The target was a DUF3060 domain-containing protein from Mycobacteriaceae.

Target sequence: MKWTAWAGALLALAAGCLGGAATAHAVPGDIHIYGVHETHVLDCNGGTLFVNGVNVTIHAVGSCWAVTMQGSQNTVIAENIVNDVTVYGYDQTVYYHNGDPLLFDRGRELGMTNRLQRVPA

Starting minibinder sequence: GKLLPFPIDDDPTQFAYIEDNKLYPAGGKPIEVTQDPDNPNKYIYTDDDGNKYTFTIDGDKLTVDKEPA

In silico complex, binder last:
């Protein structure tokens, strides 16, 4: 049974991206984090936060238009998210204090390992 | 130094990271892998059906090859 969920992840690795290339073109204010075992404090300044990593923690001040996150064990704690949160992968966390974004857990096929929710400040 | 995940096929949305005999994919559950003793850039996983997956680190990127059982 374990190979079924794992084979899906391997196919994603071998088959390229699902749901379109998240080629983040230079939109003013968009932020791209690509790392491992990092902690960041940053201001989205109305842009979209893209996270591709393992064990990356981000404290996002200001307003984020959106958060898109891939990988494992990443955490975003945001003051405000306006439009949407999209999370792929495993054991990921997005907490936000304000906003009413649409929440998309694209990793739920792996079990309910991700946590996307509004939390008190 | 700075640690980075390895992009696959030059696609930054498809990546993996390998540490302590675990592979961390962009969209999947981490898996246990074994470093090839003869080729230290290669990591091997064999699934329950006997299919062999070889993950090869080539500079800053990773390739995946599957050998059916």

All structures and outcomes were computed rather than measured, so each verdict on binding is a prediction drawn from a modelled interface.

The first candidate carried the binder swap Lys29→Gly and scored far below the starting design, which remained the template, the design on which further swaps were made. Lys29, in a loop, had rested against target Tyr90, and the glycine variant could not be placed reliably on the target. Loss of the lysine's long aliphatic stem, or added loop flexibility, may have been responsible.

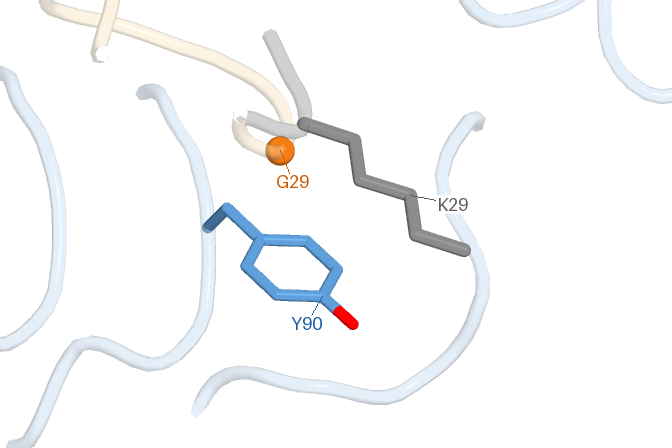
Lys29→Gly overlaid on the template pose near target Tyr90, with the old side chain in gray, the new residue in orange and target residues in blue. Here and below, any dashes link polar atoms that lie close in one sampled model; the text counts only contacts that most of the models share.

Tyr17→Arg, in the binder's first strand, was predicted to be severely damaging. The tyrosine had covered target Val36 and Val54, whereas arginine yielded no dependable binding mode. A charged, flexible side chain was probably a poor match for these nonpolar valines.

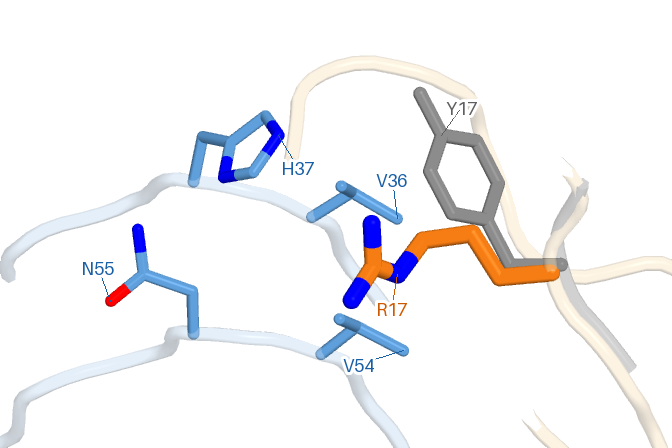
Tyr17→Arg overlaid on the template pose, with target Val36, His37, Val54 and Asn55.

With Gly28→Lys, the modelled interface deteriorated sharply. This loop glycine had only grazed target Ser72, Gly89 and Tyr90, yet its replacement left the binder's position uncertain. The loop may have needed a very small residue here, or a backbone conformation favored by glycine.

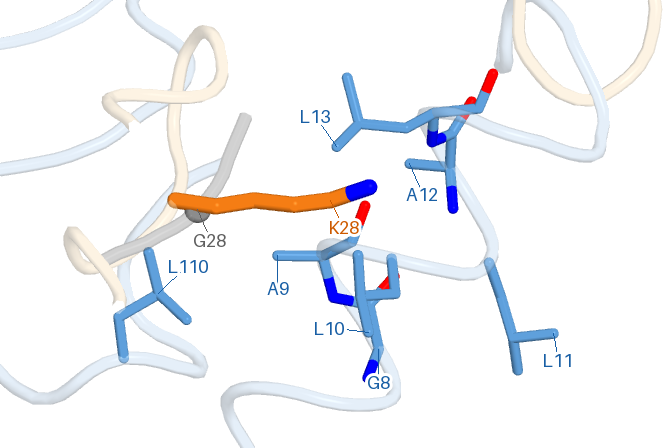
Gly28→Lys overlaid on the template pose, with target Gly8 to Leu13 and Leu110.

The candidate bearing Phe15→Asp scored far below the template. From a binder loop, Phe15 had lain across target Asn52, Gly53, Gln70 and Gly71; with aspartate, no convincing complex emerged. Glycines leave backbone exposed for a flat ring to cover, a role that a short carboxylate presumably could not fill.

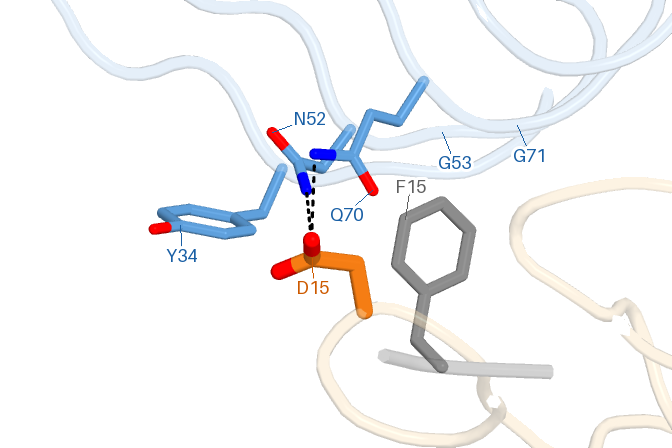
Phe15→Asp with target Tyr34, Asn52, Gly53, Gln70 and Gly71.

Together, Glu19→His and Pro30→His were predicted to be highly damaging. Glu19, in the first strand, had hydrogen-bonded to target His37, and the loop residue Pro30 had leaned on target Tyr90. The variant had no reliable placement, and the effects of the two swaps could not be separated.

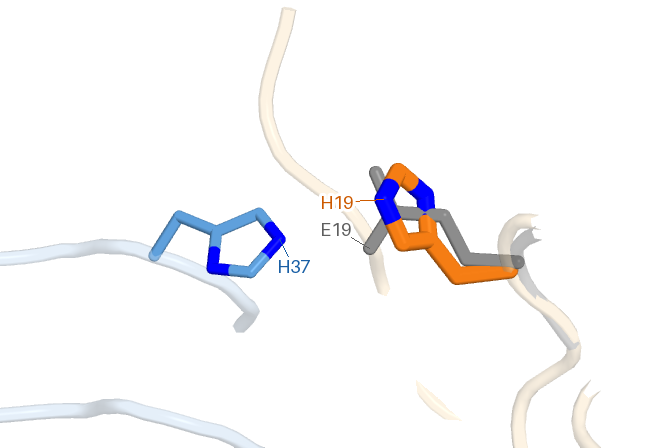
Glu19→His overlaid on the template pose beside target His37.

Tyr17→Trp scored far below the template. Tyrosine's packing against target Val36 and Val54 gave way to an uncertain binding mode. Tryptophan is also aromatic and should suit valines, so the larger ring may simply have been hard to accommodate in this particular template.

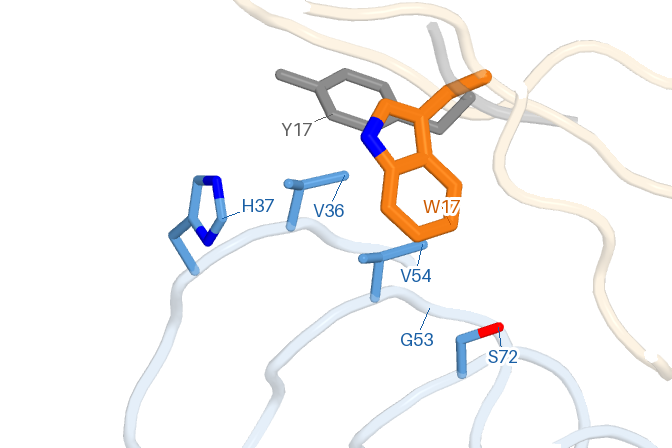
Tyr17→Trp overlaid on the template pose, with target Val36, His37 and Val54.

The modelled interface deteriorated when Phe6→His was paired with Phe55→Leu. The loop residue Phe6 had brushed target Tyr34, and Phe55, in the fifth strand, had met target Trp6; neither replacement kept a stable contact. The binder also moved, breaking the Lys2 salt bridge to target Glu38, the Leu3 backbone hydrogen bond to target Val36 and the Leu4 contact with target Tyr34. Either phenylalanine might have helped to hold the original orientation.

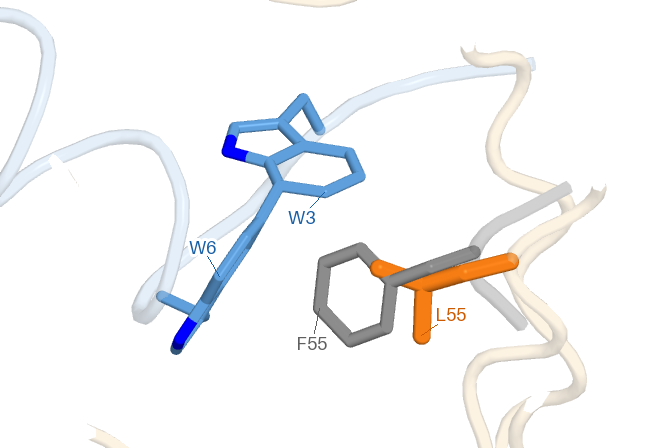
Phe55→Leu near target Trp3 and Trp6, with the earlier binder overlaid on the new pose.

Thr13→Asp was predicted to be advantageous, and this candidate became the template. The loop threonine had hydrogen-bonded to target Gln70 through its backbone. Aspartate formed hydrogen bonds to both Asn52 and Gln70 of the target and also packed against the latter. A carboxylate is a good acceptor for side-chain amides, which plausibly explained the gain.

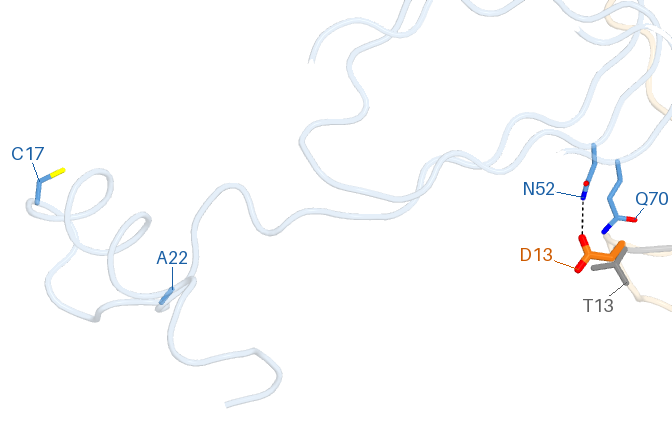
Thr13→Asp with target Cys17, Ala22, Asn52 and Gln70.

Pro5→Leu with Ala16→Tyr was predicted to be tolerated, scoring about level with the template, and was not carried forward. Pro5 had contacted target Tyr34, Gly35 and Val36, with a backbone hydrogen bond to Tyr34. Leucine made no lasting contact, nor did either residue at position 16 in the first strand. As the binder shifted, Leu3 stopped packing against target Val36, but Leu4 reached target Val36 and Gly53, and Pro12 reached target Tyr34, perhaps offsetting the losses.

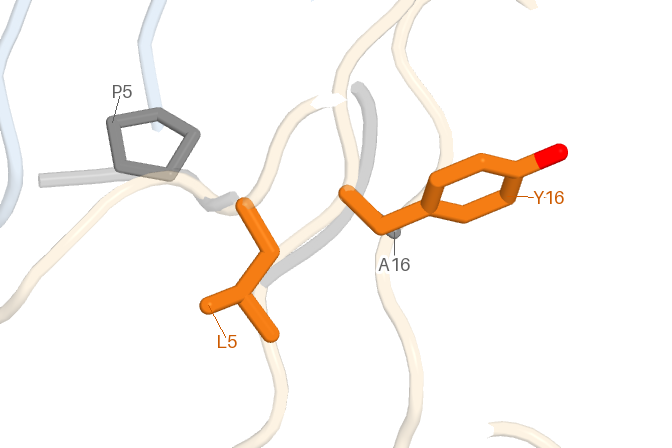
Pro5→Leu and Ala16→Tyr, with the earlier binder overlaid on the new pose and no target residue near enough to draw.

The pair Leu3→Tyr and Asp13→Leu scored far below the template. Leu3, in the N-terminal loop, had engaged target Val36 through packing and a hydrogen bond between backbones, while Asp13 had bonded to target Asn52 and Gln70. No credible arrangement replaced these contacts. A leucine side chain cannot accept hydrogen bonds, although the bulkier tyrosine could equally have been at fault.

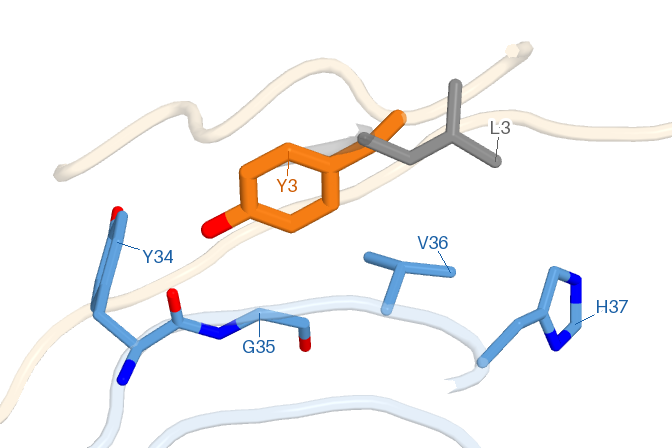
Leu3→Tyr overlaid on the template pose, with target Tyr34 to His37.

At the same positions, Leu3→Asp and Asp13→Lys were predicted to be strongly damaging. The binder could not be positioned with confidence. One swap put a charge where leucine had met target Val36, and the other replaced the acceptor facing target Asn52 and Gln70 with a long cation; either might have sufficed.

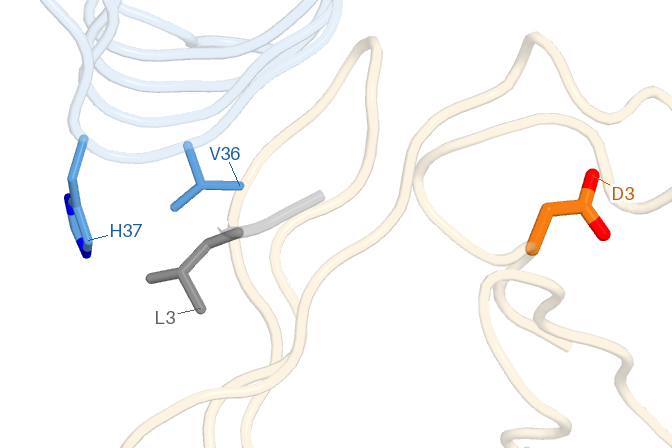
Leu3→Asp overlaid on the template pose, with target Val36 and His37.

When Tyr17→Trp was combined with Gly27→Ile, the modelled interface improved, and both swaps joined Asp13 in the template. Trp17 kept the tyrosine's contacts with target Val36 and Val54. The loop residue Gly27 had only skimmed target Tyr88, Gly89 and Leu110, whereas isoleucine set a nonpolar side chain against Tyr88. The binder shifted, and its Ala26 came against target Gln70. Because Tyr17→Trp alone had scored poorly, the ring's fit probably depended on context, supplied by Ile27, the previously adopted Asp13, or both.

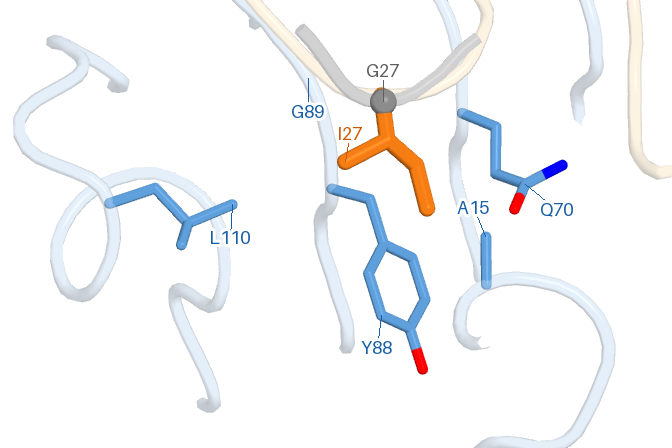
Gly27→Ile near target Gln70, Tyr88, Gly89 and Leu110, with the earlier binder overlaid on the new pose.

The candidate with Gln14→Asn scored above the template and replaced it. The loop glutamine had hydrogen-bonded to the backbone of target Ala12 and packed against target Leu13; the shorter asparagine only brushed target Leu10, Leu13 and Ala14. In the shifted complex, binder Pro12 met target Tyr34 and Asp13 regained a hydrogen bond to target Gln70, while binder Pro5 and Phe15 lost their contacts with Tyr34. The local contacts did not explain the gain, which may have come from this repositioning.

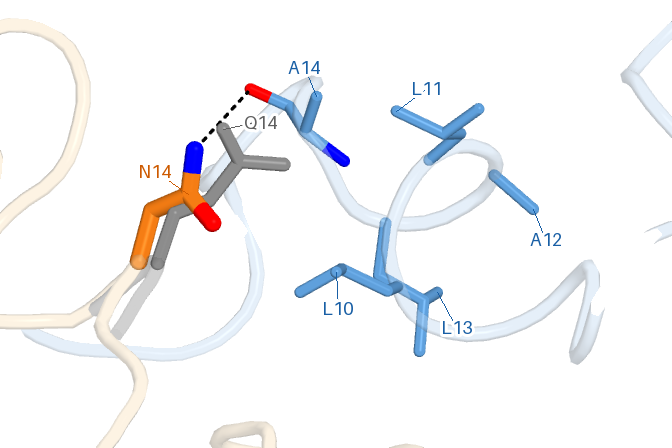
Gln14→Asn with target Leu10 to Ala14.

Glu19→Leu made the modelled interface deteriorate steeply. The glutamate had both hydrogen-bonded to and lain against target His37, and the leucine variant found no well-defined position. Nonpolar bulk was apparently no substitute for the polar interaction.

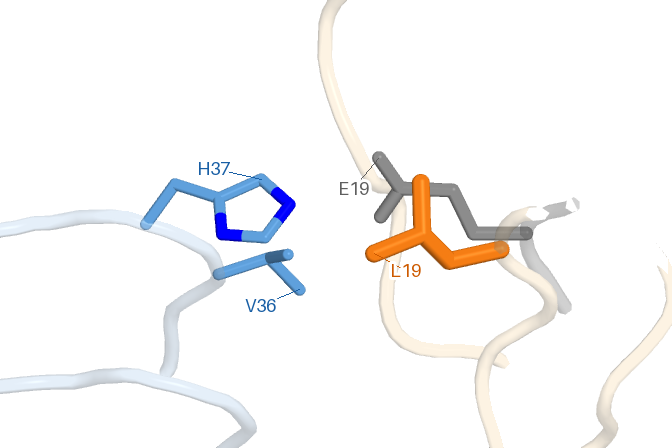
Glu19→Leu overlaid on the template pose, with target Val36 and His37.

Glu19→Arg was predicted to be severely damaging. With the carboxylate partner of target His37 removed, the complex was again uncertain. Arginine is polar, but it is positively charged and donates hydrogen bonds. Along with the leucine and histidine candidates, this suggested a preference for an acidic acceptor here.

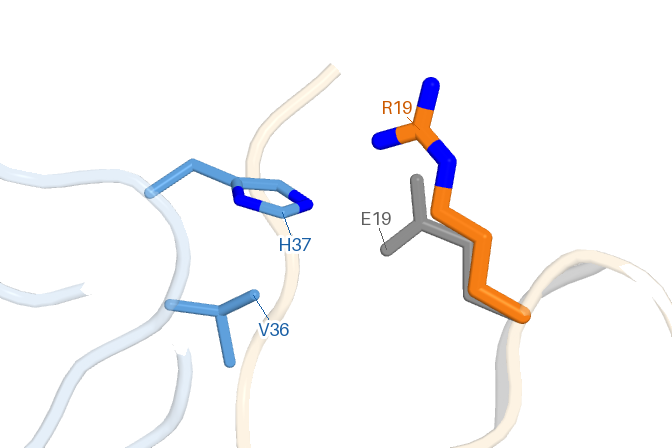
Glu19→Arg overlaid on the template pose, with target Val36 and His37.

Phe15→Ala scored far below the template. The ring had covered target Asn52, Gln70 and Gly71, whereas alanine held no persistent contact. The binder moved, bringing Leu4 against target Gly53 but costing Lys2 its hydrogen bond to the backbone of target Tyr34, and Leu3 its backbone bond and packing with target Val36. Taken with the aspartate result, this suggested that the ring helped to seat the whole binder.

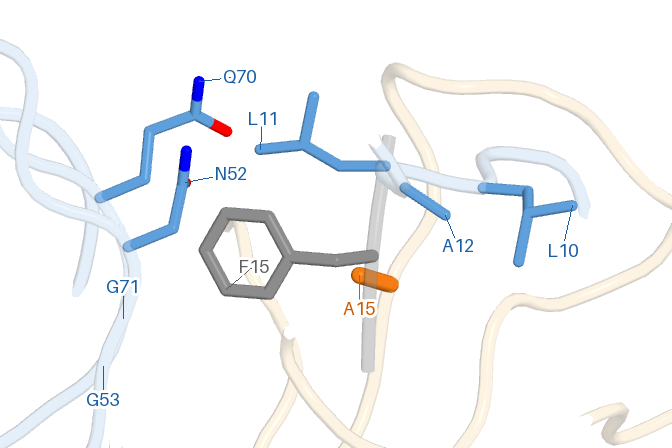
Phe15→Ala with target residues including Asn52, Gly53, Gln70 and Gly71.

The best design combined Thr13→Asp, Gln14→Asn, Tyr17→Trp and Gly27→Ile. It scored far above the starting design, and its interface was predicted with confidence.

Final sequence: GKLLPFPIDDDPDNFAWIEDNKLYPAIGKPIEVTQDPDNPNKYIYTDDDGNKYTFTIDGDKLTVDKEPA

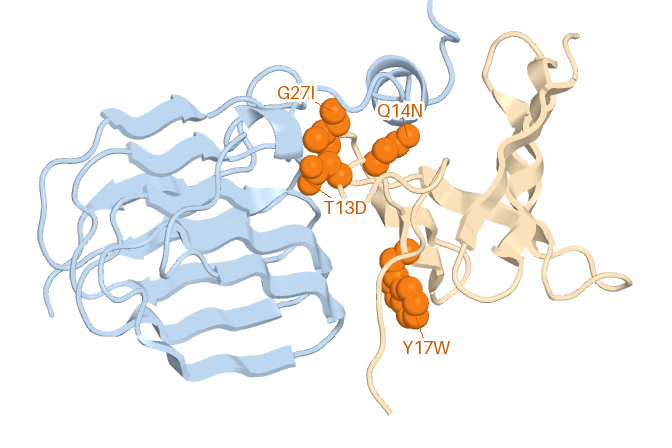
The final complex, with the target in pale blue, the binder in pale orange and the side chains changed from the start as orange spheres.

Overall, the predictions favored an aromatic ring at binder position 15, over target Asn52, Gln70 and Gly71, and carboxylates at position 13, facing target Asn52 and Gln70, and position 19, facing target His37. Target Val36 and Val54 were suited by an aromatic residue at position 17, although tryptophan was favored only alongside Asp13 and an Ile27 that reached target Tyr88. Asparagine was preferred to glutamine at position 14. Around these positions, the best model retained Lys2 paired with target Glu38, backbone hydrogen bonds from Leu3 and Ala26 to target Val36 and Gly71, respectively, and Lys29 and Pro30 against target Tyr90.

The predictions disfavored a small or acidic residue at binder position 15, arginine at 17, leucine or arginine at 19, lysine at 28 and glycine at 29. Evidence against replacing binder Leu3, Phe6, Asp13, Pro30 or Phe55 was weaker, because it came only from paired swaps.